# Side-chain choices in a minibinder for a DUF6894 protein

The site on this DUF6894 domain-containing protein from Rhizobiaceae posed a mixed chemical problem. Nonpolar side chains from its strands and helices lay among many acidic ones, so a binder had to cover a greasy surface while leaving nearby charges paired or exposed to water.

Target sequence: MPKFYFHVRKGGVLERDRIGAELPSVTIAYEEAVGAAREILAEKVRLGEVIDGESFVISNEQGSVVGELPFRSVLRFD

Starting minibinder, 67 residues: MSEEEKLKEALVEEGERAIARFKIRTRAKLILMLDPDDPEDRKALEKAEEIIEKIVDAMVKEVKKLQ

Co-folded model of the target and the binder:
């Protein structure tokens, strides 16, 4: 099963994921990142905290970036 | 495929997704809570990542027993 790494970009710094997660596809990896970001942002909203420019940077086992997901992109607005 | 085999396969899939979600969310949440440029926070983050890895390894081990 493919392995993906979910690095966190915060304030221009990339906090690398050394563990990774085995997931069936890039699509599923994106879905899990969306879900995680939604949960994190829900708590920030509840606490009245600033939603900054944090993002996930998703890479594969070869080290290639297969996607980037800004946390705020998981929110829906008019 | 038998009903038992379908159930095990579903449980494996759900388990793998739950493991991934736990690691992804927990690690990201801790990073956002801490200042990585503060030496004490950096230490705490590194220790937390070690603990997360042990939890994930244990969960993976249990899921693999279903296979």
């Amino acid at each position: 099963m493919p392995k993906f790494y979910f690095h966190v970009r915060k304030g221009g710094v990339l906090e690398r994921d050394r563990i990774g997660a085995e997931l069936p596809s890039v699509t599923i990896a994106y879905e899990e990142a969306v879900g995680a970001a939604r949960e994190i942002l829900a708590e920030k909203v509840r606490l009245g905290e600033v939603i900054d420019g944090e993002s996930f940077v998703i890479s594969n086992e070869q080290g290639s970036v297969v996607g980037e997901l800004p946390f705020r992109s998981v929110l829906r607005f008019d | 495929m038998s009903e038992e085999e379908k159930l095990k396969e579903a449980l494996v899939e759900e388990g793998e997704r739950a493991i991934a979600r736990f690691k992804i969310r927990t690690r990201a949440k801790l990073i956002l809570m801490l200042d990585p440029d503060d030496p004490e926070d950096r230490k705490a983050l590194e220790k937390a990542e070690e603990i997360i890895e042990k939890i994930v390894d244990a969960m993976v081990k249990e899921v693999k027993k279903l296979q």

All structures were computer models, and effects on binding were predicted from them rather than measured.

The binder's first helix supplied most of the interface, with nonpolar residues flanked by arginines and lysines. Each trial was compared with the parent, the best design up to that point. Below, target residues are always labelled as such, and all others belong to the binder.

1. K64→R changed a second-helix lysine that had no steady target contact. The swap was expected to enhance affinity and was kept. R64 just grazed target E22, while E49 came against target R18. Arginine's longer reach may have brought its charge nearer the acidic surface, although so light a contact explained little.

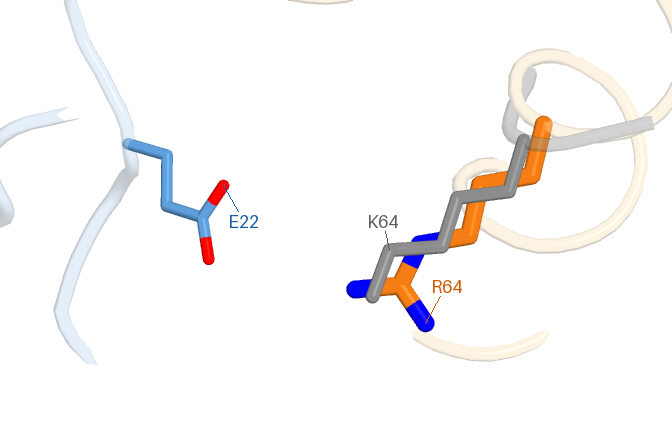
K64→R near target E22, with the old side chain gray, the new one orange and the target's residues blue. The close-ups each come from a single predicted structure, whose polar contacts are dashed; the text counts only contacts that most of the models share.

2. E16→M/A28→L altered two first-helix residues, which rested on target M1 and F56, respectively. The pair was expected to reduce affinity sharply and was dropped. No reliable bound arrangement emerged. Leucine may have been too bulky for the space alanine occupied, but this trial alone could not separate the swaps.

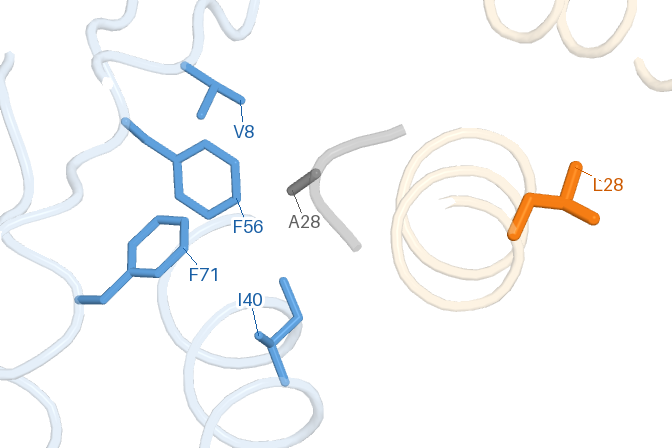
A28→L, overlaid on the parent's pose, with target V8, I40, F56 and F71.

3. R25→L/L32→P replaced an arginine salt-bridged to target E39 and a leucine that touched target E54 and F71 and made a backbone hydrogen bond to target K10. Expected affinity fell steeply, so the parent stayed. L25 lay against target A36, E39 and I40, whereas P32 retained only target E54. Proline, which lacks an amide hydrogen, may have distorted the end of the first helix, though its effect was not isolated.

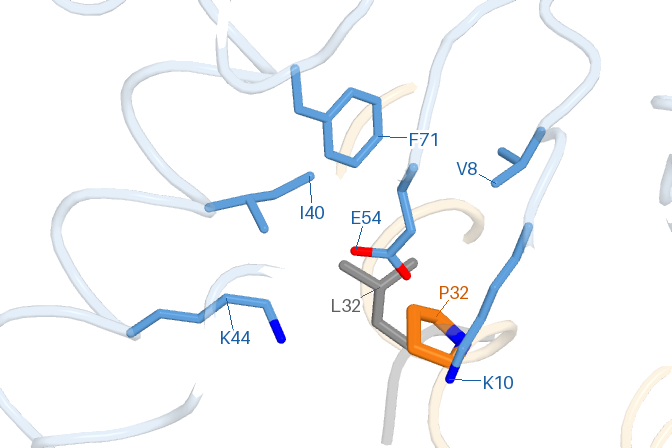
L32→P with target K10, E54, F71 and their neighbors.

4. In M33→A/E53→K, the first-helix methionine had no lasting partner, while the second-helix glutamate paired with target R18 and leaned on target I19. Together the swaps were expected to enhance affinity, and both were carried forward. A33 made no steady contact, and K53 lost the salt bridge but stayed on target I19, joined by I52. A more positive binder may have suited the acidic site, but neither swap could be credited alone.

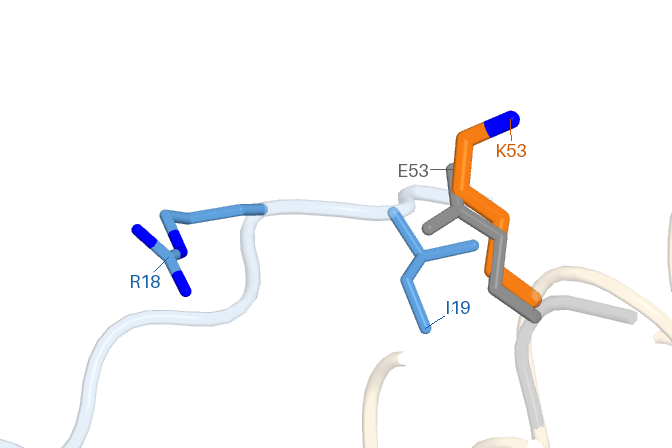
E53→K beside target R18 and I19.

5. R17→L exchanged a first-helix arginine that lay against target I28 and formed salt bridges with target E31 and E32. It was expected to reduce affinity and was not kept. Leucine touched only target E32, and R21 lost its contacts with target G35 and A36. This acidic stretch of target helix probably favored a positive partner.

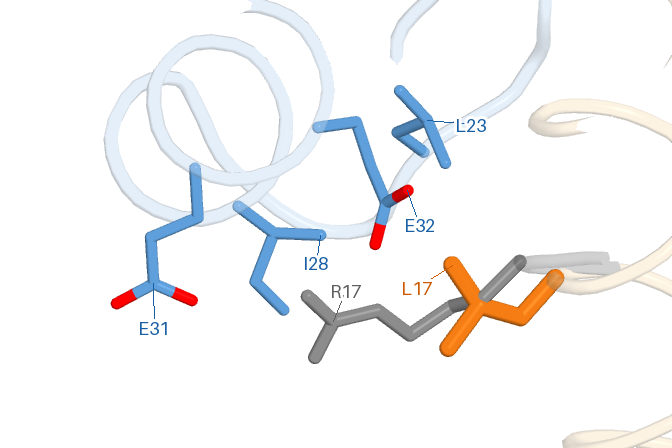
R17→L among target L23, I28, E31 and E32.

6. E16→M/R27→M replaced a glutamate that brushed target M1 and a first-helix arginine hydrogen-bonded to the backbone of target F6, E15 and R16. A large reduction in affinity was expected, and the parent stood. The variant could not be placed on the target with confidence, leaving no contacts to explain the loss.

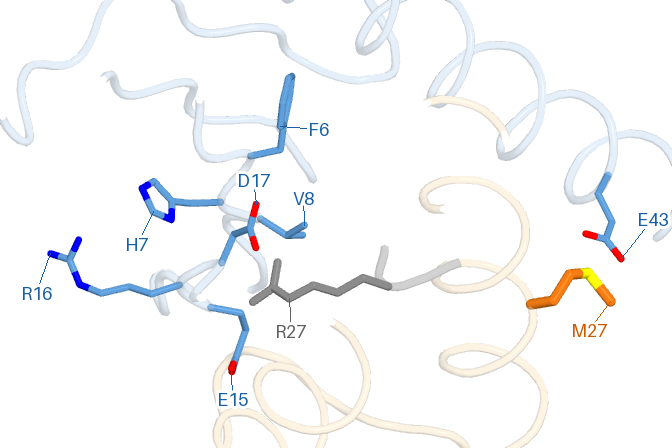
R27→M, overlaid on the parent's pose, near target F6, E15, R16 and D17.

7. A20→T/R21→K changed neighbors in the first helix. A20 sat on target L23, while R21 lay across target G35 and A36 and paired with target E32 and E39. The combination was expected to reduce affinity greatly and was discarded. T20 met target E32, K21 scarcely reached it, and R17 lost its salt bridge to target E31. Threonine's branching or the loss of arginine's broad guanidinium group could have unsettled this region.

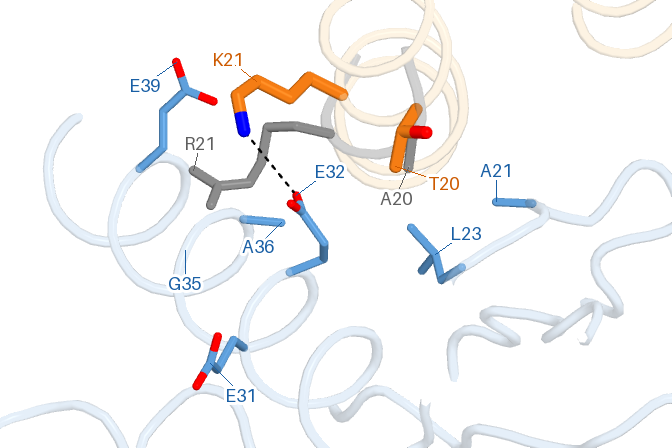
A20→T/R21→K with target L23, E32, G35, A36 and E39.

8. R25→L/R27→K removed one arginine from target E39 and I40 and another from the backbone of target F6, E15 and R16. Affinity was expected to stay about level, and neither swap was retained. L25 covered target A36, E39 and I40, and K27 kept the bond to target R16. Nonpolar packing may have offset the lost polar contacts. Tolerance of L25 here also pointed toward proline as the problem in trial 3.

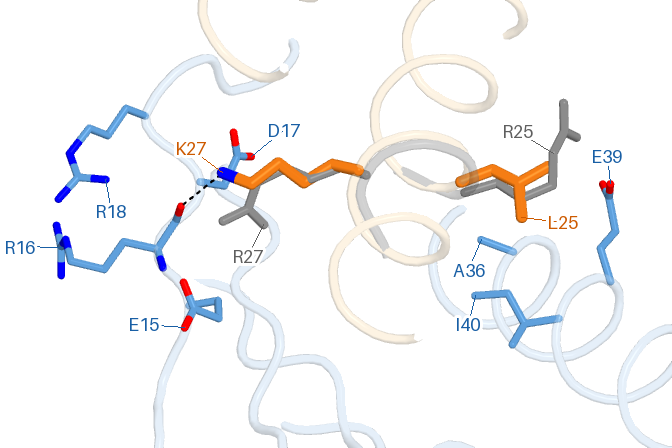
R25→L/R27→K near target R16, D17, A36, E39 and I40.

9. E16→Y/K23→R altered the glutamate grazing target M1 and a first-helix lysine that paired with target D17 and bonded to the backbone of target G20. With little change in affinity expected, the parent remained. Y16 rested on target M1 and E22, and R23 preserved lysine's polar contacts. Any gain may have been cancelled as R21 withdrew from target G35 and A36.

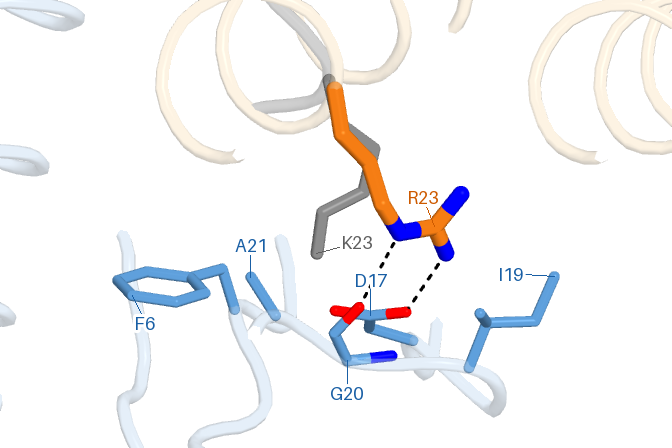
K23→R beside target D17, I19 and G20.

10. R25→M replaced the arginine that lay on target I40 and paired with target E39. Expected affinity hardly moved, and the swap was left behind. Methionine contacted target A36 and E39, suggesting that a long neutral chain could substitute for the charged one.

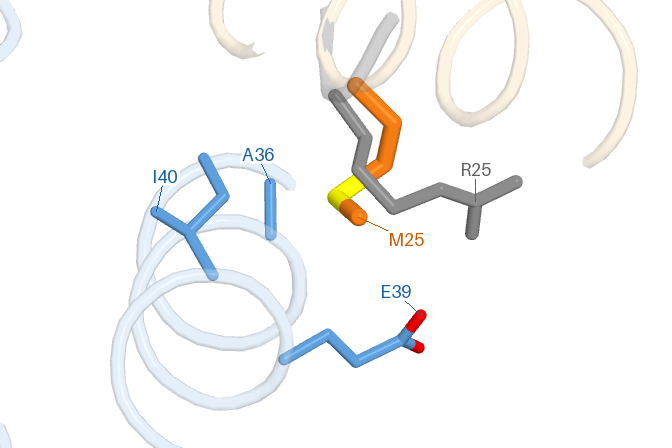
R25→M with target A36, E39 and I40.

11. A20→M/L34→W enlarged the alanine on target L23 and a loop leucine whose backbone bonded to target K10. The variant was expected to bind about as well as the parent, which was retained. M20 added target A21 and W34 added target E15, but K23 lost its salt bridge to target D17. These gains and losses plausibly balanced.

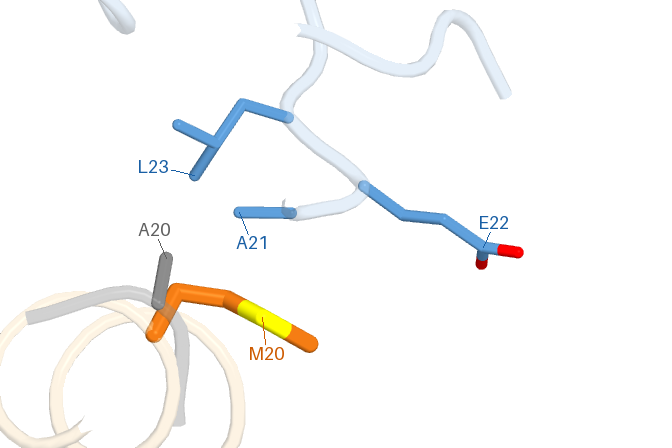
A20→M beside target A21, E22 and L23.

12. R25→H put a shorter, ring-bearing side chain where arginine met target E39 and I40. No appreciable change in affinity was expected, so arginine stayed. Histidine touched only target I40, further evidence that this salt bridge was dispensable.

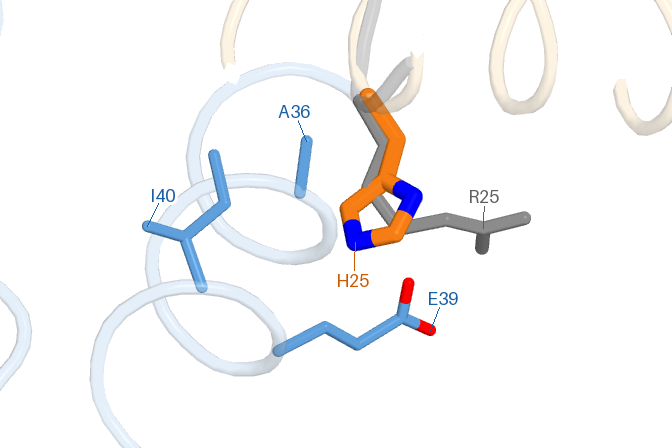
R25→H near target A36, E39 and I40.

13. L34→Q introduced a polar side chain at the loop position hydrogen-bonded to target K10. It was expected to leave affinity much the same and was not adopted. The bond persisted, presumably because it used the binder's backbone and asked little of the side chain.

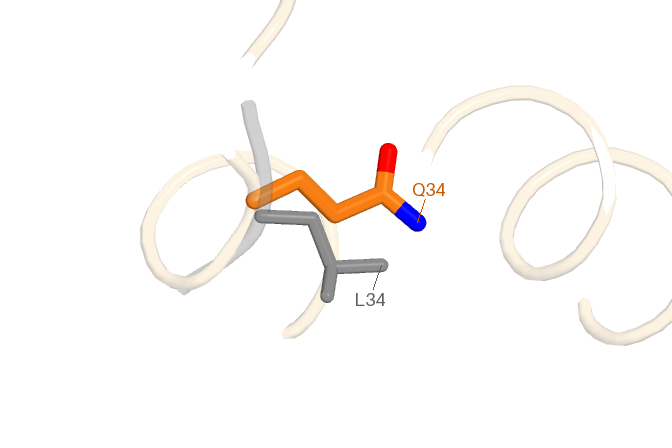
L34→Q, with no target residue close enough to be drawn.

14. E16→M changed only the glutamate that skimmed target M1. This swap was expected to enhance affinity, and the variant became the parent. M16 settled against target M1 and E22, and E13 reached target P24, although R21 lost its bond to the backbone of target E32. Methionine probably improved packing while removing a negative charge near an acidic residue. The result implicated A28→L and R27→M in the losses of trials 2 and 6, at least alongside M16.

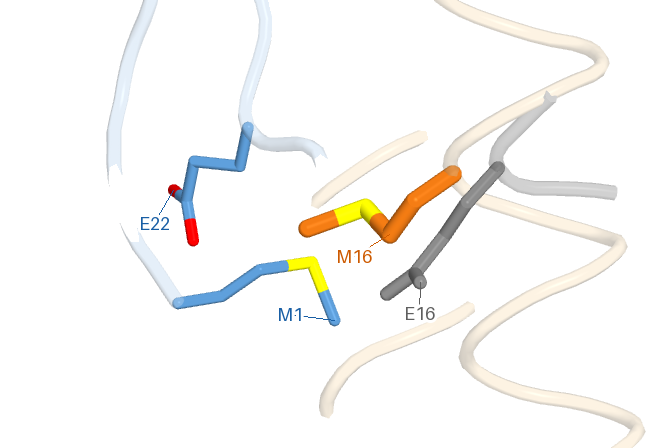
E16→M beside target M1 and E22.

15. I31→K replaced a first-helix isoleucine that lay on target V8 and E15 and made a backbone hydrogen bond to target K10. The change was expected to reduce affinity and was rejected. Lysine formed a salt bridge with target E15 but lost target V8 and K10. The ion pair apparently could not repay the lost packing and backbone bond.

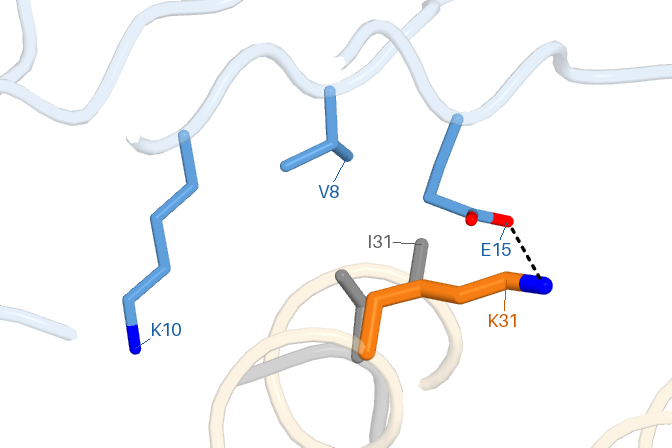
I31→K with target V8, K10 and E15.

16. R27→N shortened the residue bonded to the backbone of target F6, E15 and R16. Affinity was expected to be roughly unchanged, and the parent was kept. Asparagine merely brushed target D17 and I19, while R21 regained its bond to the backbone of target E32, perhaps in compensation. The hydrogen bonds of R27 thus seemed expendable, and their loss alone could not explain trial 6.

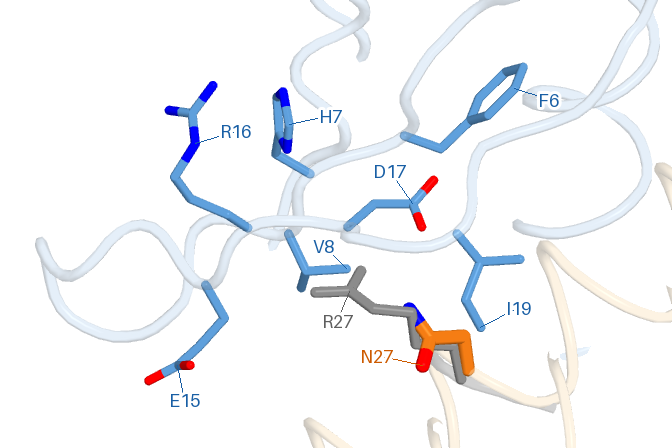
R27→N among target F6, E15, R16, D17 and I19.

17. R64→H replaced the second-helix arginine, which by then formed a salt bridge with target E22. Expected affinity held about steady, and the parent stood. Histidine hydrogen-bonded to the same glutamate, which may have been an adequate substitute.

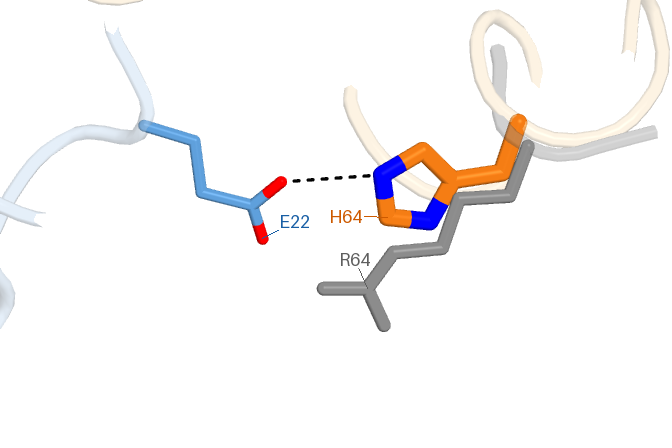
R64→H beside target E22.

The best design came from trial 14 and carried E16→M/M33→A/E53→K/K64→R. Together these swaps were expected to enhance affinity greatly over the start, and the interface was modelled with confidence.

Final sequence: MSEEEKLKEALVEEGMRAIARFKIRTRAKLILALDPDDPEDRKALEKAEEIIKKIVDAMVKEVRKLQ

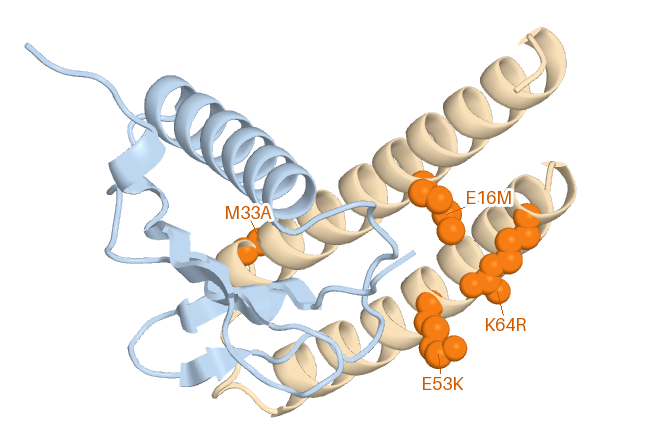
The final complex, with the target pale blue, the binder pale orange and the side chains that differ from the start as orange spheres.

Overall, the predictions favored a nonpolar helix face bordered by positive charge. At its center, I24 and A28 met target F56, I31 covered target V8, and L32 reached target F71, although I24 was never varied. Along the border, the models preferred R17 at target E31 and E32, probably R21 at target E32, and methionine over glutamate at position 16. Position 23 accepted lysine or arginine opposite target D17, and position 64 suited arginine or histidine opposite target E22. A33 and K53 were favored as a pair, while positions 25 and 34 were permissive.

The predictions argued against leucine at 17 and lysine at 31. On the less certain evidence of paired swaps, they also disfavored leucine at 28, proline at 32, T20 together with K21, and methionine at 27, even though lysine and asparagine were tolerated there.